Editing a nanobody against a HIRAN protein

The target is a HIRAN protein from Prolixibacteraceae, possibly a single domain of it: MNRFDFIKRIFLSGAAALVAKHAGAGVPERTTEIYLNSPYIAGFKYYNGSELEKHLKKNDELTLQRQPENPHDYFAVEVFRKNQKLGYLPRTDNKIVARMMDQGVKVKARIRSIDPEAQPFKRVKIRVYSEIKTGKM

The starting binder is a nanobody, numbered sequentially rather than by an antibody scheme: DVQLVESGGGLVQPGGSLRLSCAASESIFRFNLMAWYRQGPGEQRELVAVIFSDGSAEYADSVKGRFTISRDNAKNMVYLLMSNLRPEDTAVYYCNRFRGSPWGQGTQVTVSS

In silico complex, binder last:
Amino acid sequence: MNRFDFIKRIFLSGAAALVAKHAGAGVPERTTEIYLNSPYIAGFKYYNGSELEKHLKKNDELTLQRQPENPHDYFAVEVFRKNQKLGYLPRTDNKIVARMMDQGVKVKARIRSIDPEAQPFKRVKIRVYSEIKTGKM
Amino acid sequence: DVQLVESGGGLVQPGGSLRLSCAASESIFRFNLMAWYRQGPGEQRELVAVIFSDGSAEYADSVKGRFTISRDNAKNMVYLLMSNLRPEDTAVYYCNRFRGSPWGQGTQVTVSS
């Protein structure tokens, strides 16, 4: 386990933190992943979610898009997989992300889990995060 | 080249309070939102709270209602008042903008049961 400071953060996908990262320090520009929140996709059943559900996988990359002109929610953030809309970040969890995106922070998401037996509003949980460069050190 | 200095961490019992301080150079502080992050043992760094240049703040759900972020633009200082601390708040706490480098060394907060 590496308690390093810091420089850098160990990146992961379903695996535990990697100890093998030591060799990459200092050569390429490094990034660290800053966790923001893990909401469920809202509106999943009203968009392409039903047709796309069988193609969704844990760790699928998702794109977030601000929609400040949304007449019902100034803080709306749309969630896409490739070119297909899956829904929105829920209103209860979107303000911090929306405000950060409006300030130019790059915010990303990926699928954290899928529960096909859950109701649509609890079916797809995502991980919302930012990637921040750790510098050359 | 010292650009960020976090301080104020320590050992505290559950339910206790601590106030963290962050001194930043003007070049880091100017026109940027500032944030507190934390990284626990074996965990990835996560956002705790963010404060915008106008003084308004947003919080991660895990700390909402317990932590308060504030800033003093004249002194280039950011603070984090932590109340009702829990063992899961144990982490190294870092202050920075969202652009990344440079990072300070952080300040350790340990909430022992």

Nothing here comes from measurement; every structure and every effect on binding is a prediction.

What happens when the binder takes F52L in CDR2 together with F98N in CDR3?

Result: Predicted binding is greatly reduced. In the starting design, binder F52 rests against target R99 and Q103, and binder F98 against target V105. This step replaces both aromatic rings with smaller side chains, and the variant cannot be placed reliably on the target. The effects of the two edits cannot be separated here, and the starting design stays.

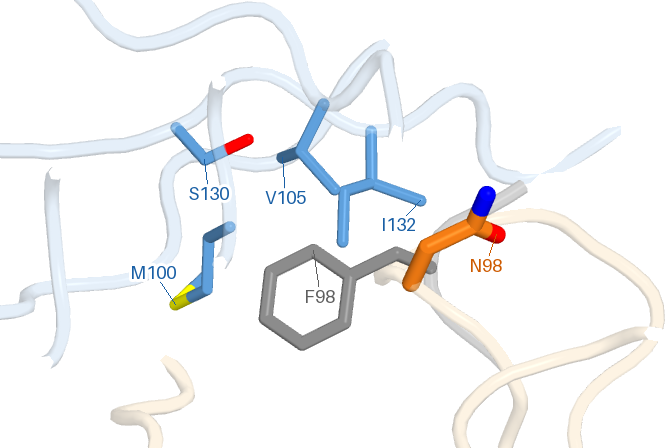
Binder edit F98N overlaid on the earlier pose, with the old side chain gray, the new one orange, and target M100, V105, S130 and I132 blue. Only one of the repeated predictions is pictured each time, with dashes for its possible hydrogen bonds; the text follows the consensus of the predictions, so the two can differ.

How does L33I, in the binder's CDR1, fare?

Result: It is predicted to bind far worse and is dropped. Binder L33 lies against target Q103, whereas the isoleucine variant has no dependable pose. The two side chains are equal in size, so shape may be the issue: isoleucine branches right beside the backbone.

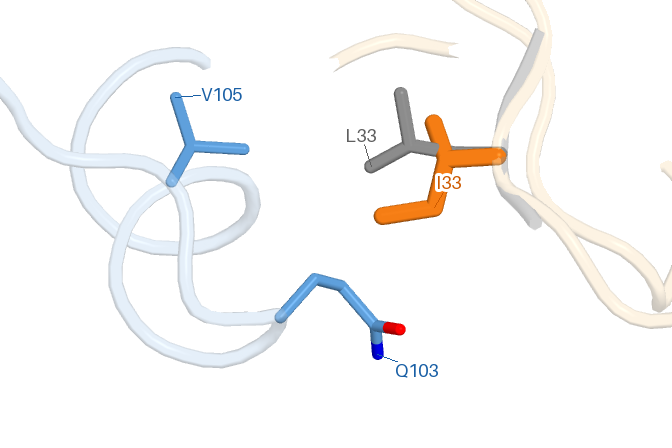
Binder edit L33I on the earlier pose, with target Q103 and V105.

What if the binder carries both L33I and F98Y?

Result: The calculation strongly disfavors the pair, and the starting design remains. Tyrosine adds a hydroxyl to the ring that touches target V105, but the modelled complex is too uncertain to show where it goes. L33I is deleterious alone, so this step says little about the tyrosine.

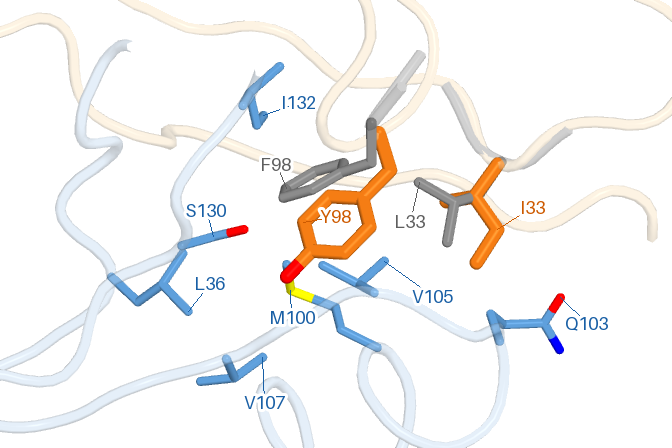
Binder edits L33I and F98Y on the earlier pose, with target residues including M100, Q103, V105 and I132.

What does D54W do in the binder's CDR2?

Result: This edit is predicted to weaken binding sharply and is not kept. Binder D54 only grazes target R99, yet with tryptophan no convincing pose emerges. Losing a negative charge near the arginine may matter, as may the added bulk, but so slight a contact does not settle the cause.

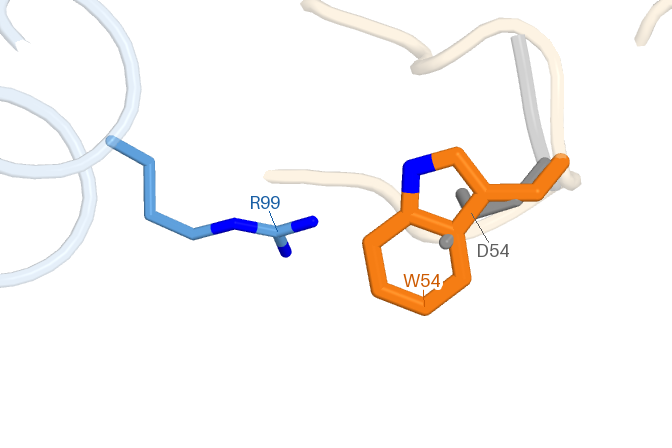
Binder edit D54W on the earlier pose, with target R99.

What comes of combining F98N and R99S in the binder's CDR3?

Result: Predicted binding is improved, and both edits enter the best design so far. Binder N98 keeps the contact with target V105 and adds a hydrogen bond to the backbone of target Q103, which a phenylalanine side chain cannot make. Binder residue 99 only brushes target I132 and K133, before and after. The new bond is a plausible cause, as is removing a positive charge near the target lysine, but neither edit is tested alone.

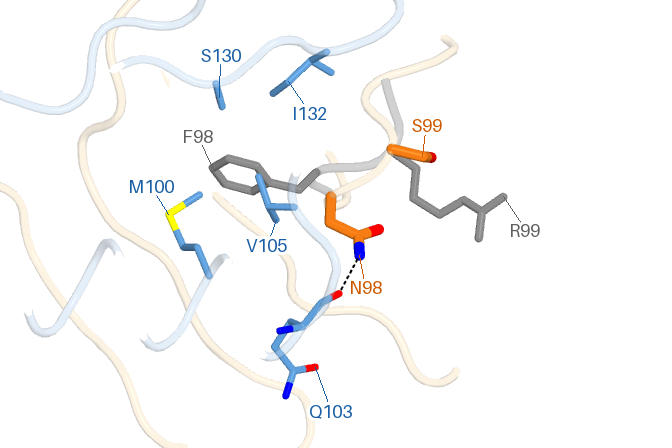
Binder edits F98N and R99S, with target M100, Q103, V105, S130 and I132.

How does this binder respond to S56T in CDR2 plus N98Y?

Result: It is predicted to bind worse, so neither edit is kept. Binder T56 hydrogen-bonds to target R99 just as serine does. Binder Y98 still touches target V105 but gives up the bond to the Q103 backbone, and binder S101 loses contact with target K133. These losses point toward the tyrosine, although the threonine could contribute.

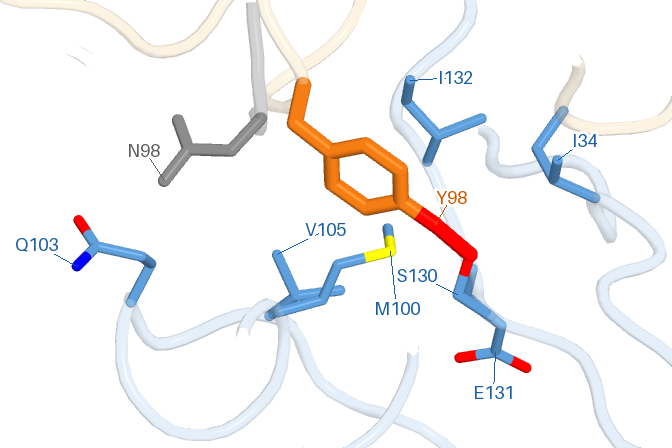
Binder edit N98Y, with target residues including M100, Q103, V105 and I132.

What is the effect of the binder edits F52R and S99A?

Result: Together they are predicted to be strongly deleterious, and both are discarded. There is no trustworthy pose to inspect. Arginine puts a positive charge where the phenylalanine ring lay against target R99, so repulsion is a reasonable guess. Binder S99 has little contact to lose, but a role for the alanine cannot be excluded.

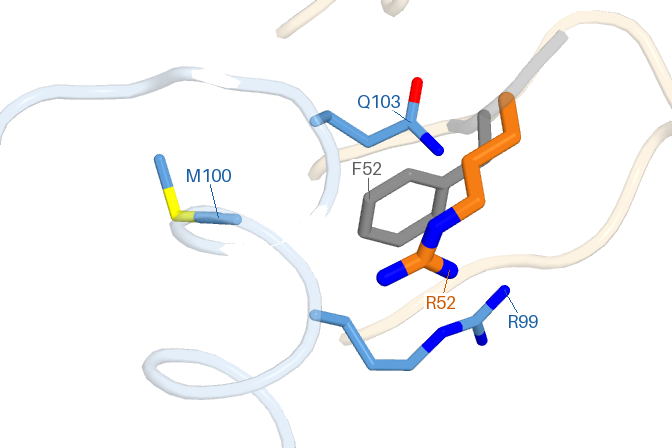
Binder edit F52R on the earlier pose, with target R99, M100 and Q103.

What follows from G100L in the binder's CDR3?

Result: The edit is predicted to weaken binding, and glycine stays. Binder G100 lightly touches target I132 and K133, while leucine finds no consistent partner and the pose moves. In the binder framework, Y37 loses target I132, and W103 gains target I34 but loses T134 and its hydrogen bond to the K133 backbone. Glycine may permit a loop shape that leucine resists.

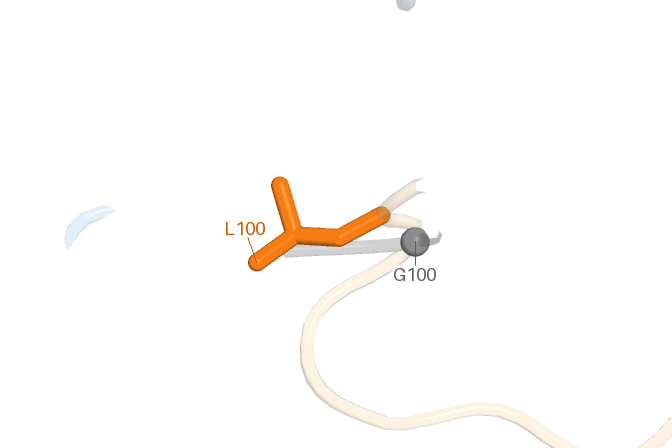
Binder edit G100L, with the old binder overlaid on the new pose.

What does the binder edit F52L do by itself?

Result: Predicted binding is much reduced, and the edit is rejected. With leucine in place of the ring that meets target R99 and Q103, the binder has no reliable placement. Hydrophobic character alone seems insufficient, perhaps because a flat aromatic face suits the arginine better. This edit could also account for the outcome of the first step.

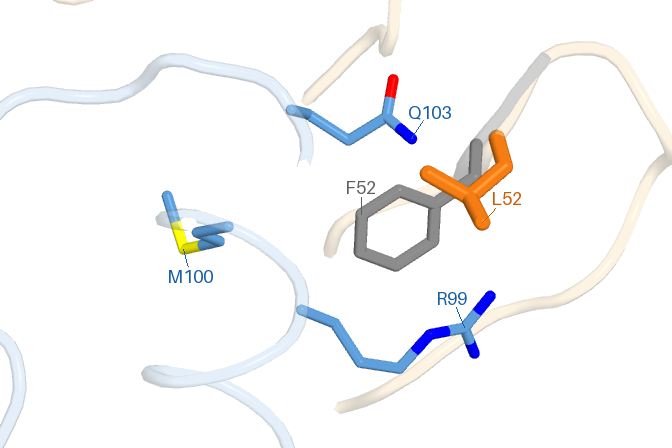
Binder edit F52L on the earlier pose, with target R99, M100 and Q103.

And F52Y at the same binder position?

Result: Tyrosine is strongly disfavored by the calculation, so F52 remains. The ring is preserved, but again no credible pose is found. The site may lack room for the hydroxyl, or may bury it without a partner. Alongside the leucine and arginine variants, this suggests a narrow preference for phenylalanine.

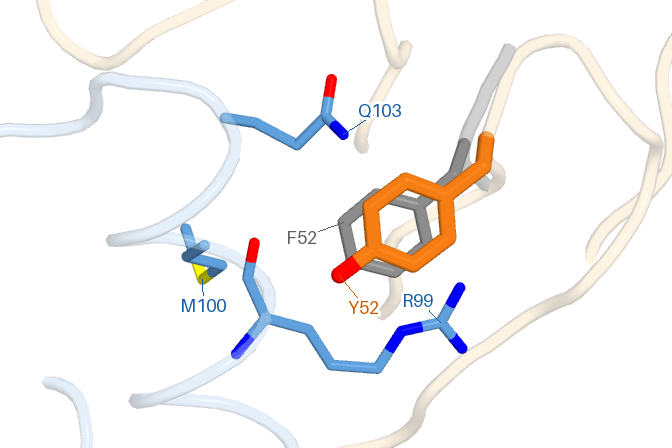
Binder edit F52Y on the earlier pose, with target R99, M100 and Q103.

How does S99Y in the binder's CDR3 turn out?

Result: It is predicted to be beneficial and joins the best design so far. Like serine, the tyrosine hardly touches target I132 and K133, so its own contacts do not explain the gain. The pose adjusts, and binder W103 now lies against target T32 and I34 and hydrogen-bonds to T32. It gives up its bond to the target K133 backbone, and binder S101 no longer rests on that lysine. The benefit may be indirect, arising from this reseating of the tryptophan.

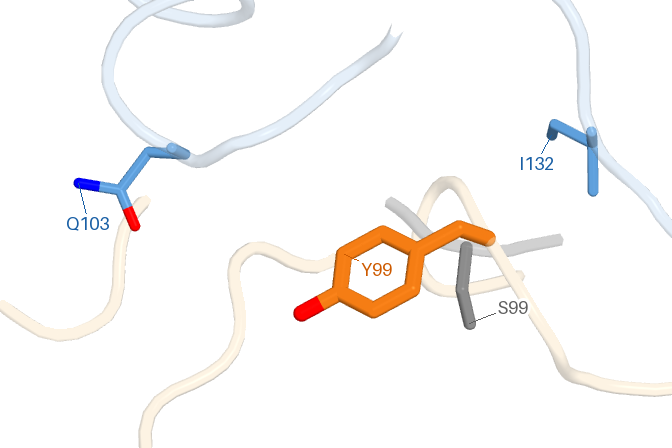
Binder edit S99Y, with the old binder overlaid on the new pose and target Q103 and I132 drawn.

What about S101E, further along the same binder loop?

Result: The variant is predicted to bind much worse and is set aside. Binder S101 has only glancing contact with target K133 and T134, whereas glutamate settles against T134 and G135. In the altered pose, binder N98 regains a hydrogen bond to the target Q103 backbone, but binder Y37 loses target I132, and binder W103 loses both its bond and its packing with target T32. Those framework contacts appear to outweigh what the loop gains.

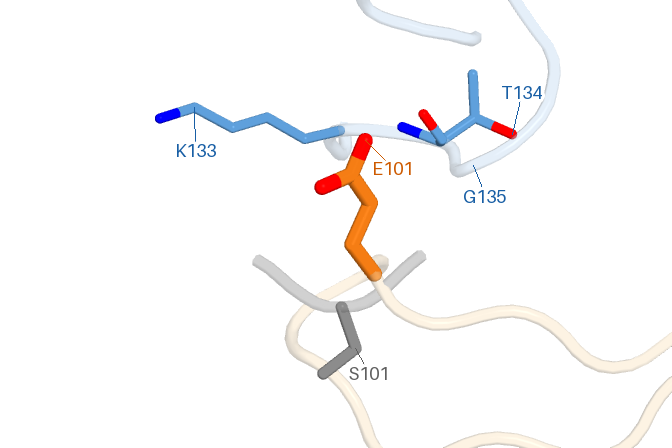
Binder edit S101E, with target K133, T134 and G135.

What happens with S56A in the binder's CDR2?

Result: Predicted binding is reduced, so serine is retained. Alanine lacks the hydroxyl that hydrogen-bonds to target R99 and scarcely reaches that residue. As the binder moves, its D54 forms a salt bridge with target R99, while its L47 loses contact with target M100. The new charge pair apparently does not make up for the losses.

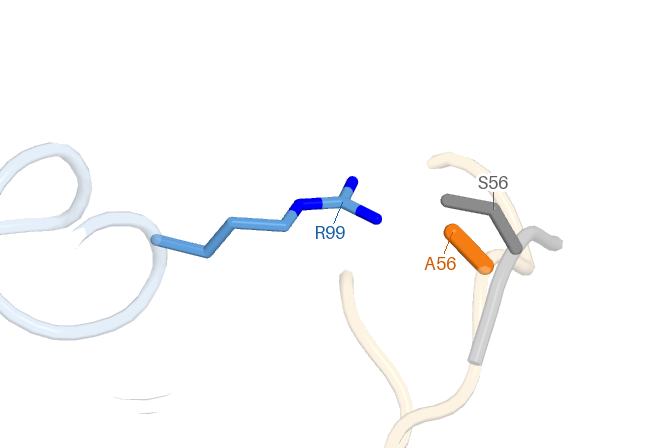
Binder edit S56A, with target R99.

How does L33F fare in the binder's CDR1?

Result: This edit is predicted to strengthen binding and is carried forward. Where leucine meets only target Q103, phenylalanine spans M100, Q103 and V105, and a backbone hydrogen bond links it to Q103. The pose also changes: binder Q44 and N98 gain hydrogen bonds to the backbones of target E33 and Q103, respectively, and N98 lets go of target V105. The larger ring probably covers this mostly hydrophobic patch better than leucine or isoleucine can.

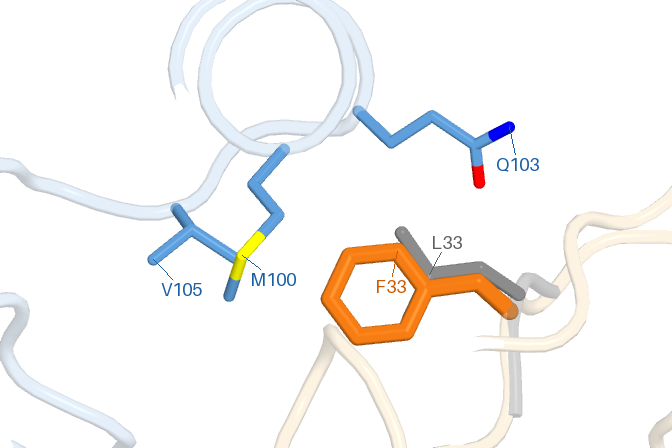
Binder edit L33F, with target M100, Q103 and V105.

What does S53E do in the binder's CDR2?

Result: Predicted binding is essentially unchanged, and the best design so far keeps its serine. Binder S53 hydrogen-bonds to target Q103, while glutamate makes no lasting contact. In the shifted pose, binder N32 bonds to Q103 instead, binder N98 loses its bond to that residue's backbone, and binder V50 leaves target I96. The gain may offset the losses, though the contacts alone do not explain the balance.

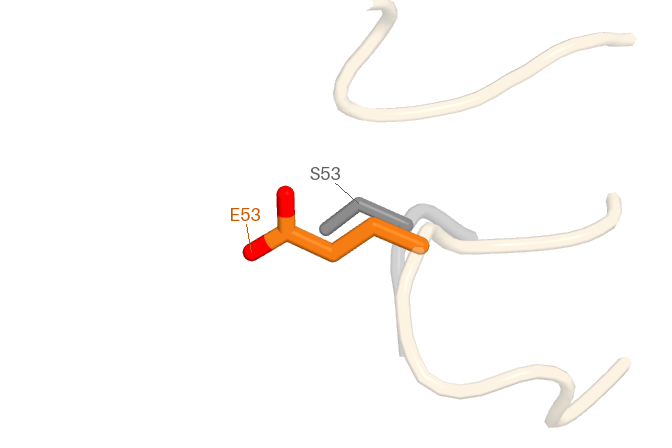
Binder edit S53E, with the old binder overlaid on the new pose.

The best design overall carries L33F, F98N and R99Y (by way of serine), has a confidently modelled interface, and is predicted to bind far better than the start: DVQLVESGGGLVQPGGSLRLSCAASESIFRFNFMAWYRQGPGEQRELVAVIFSDGSAEYADSVKGRFTISRDNAKNMVYLLMSNLRPEDTAVYYCNRNYGSPWGQGTQVTVSS

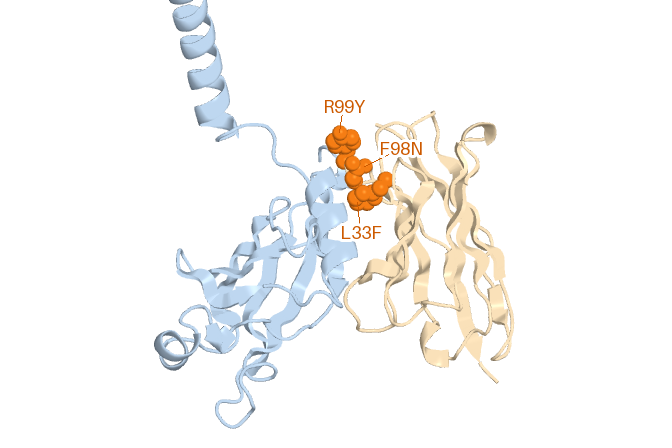
The final complex, with the target pale blue, the binder pale orange, and side chains that differ from the start as orange spheres.

What do the predictions favor in a binder for this target?

They favor phenylalanine at binder position 33, covering target M100, Q103 and V105, and appear to favor asparagine at 98, within bonding reach of the target Q103 backbone. Around target R99, they prefer the binder's F52 for packing, D54 for a salt bridge and S56 for a hydrogen bond. Tyrosine at binder position 99 is favored despite making little direct contact.

Unedited positions carry much of the remaining modelled interface, so their preferences are untested. Binder R45 and L47 pair backbone to backbone with target Y35, binder L47 and V50 cover target I96, and binder E58 forms salt bridges with target K95 and R99. The binder's aromatic Y37 and W103 share target I34 and reach I132 and T32, respectively.

The predictions argue against leucine, tyrosine and probably arginine at binder position 52, and against isoleucine at 33, tryptophan at 54 and alanine at 56. They also disfavor leucine at 100 and glutamate at 101, CDR3 edits that come with lost contacts at binder Y37 and W103.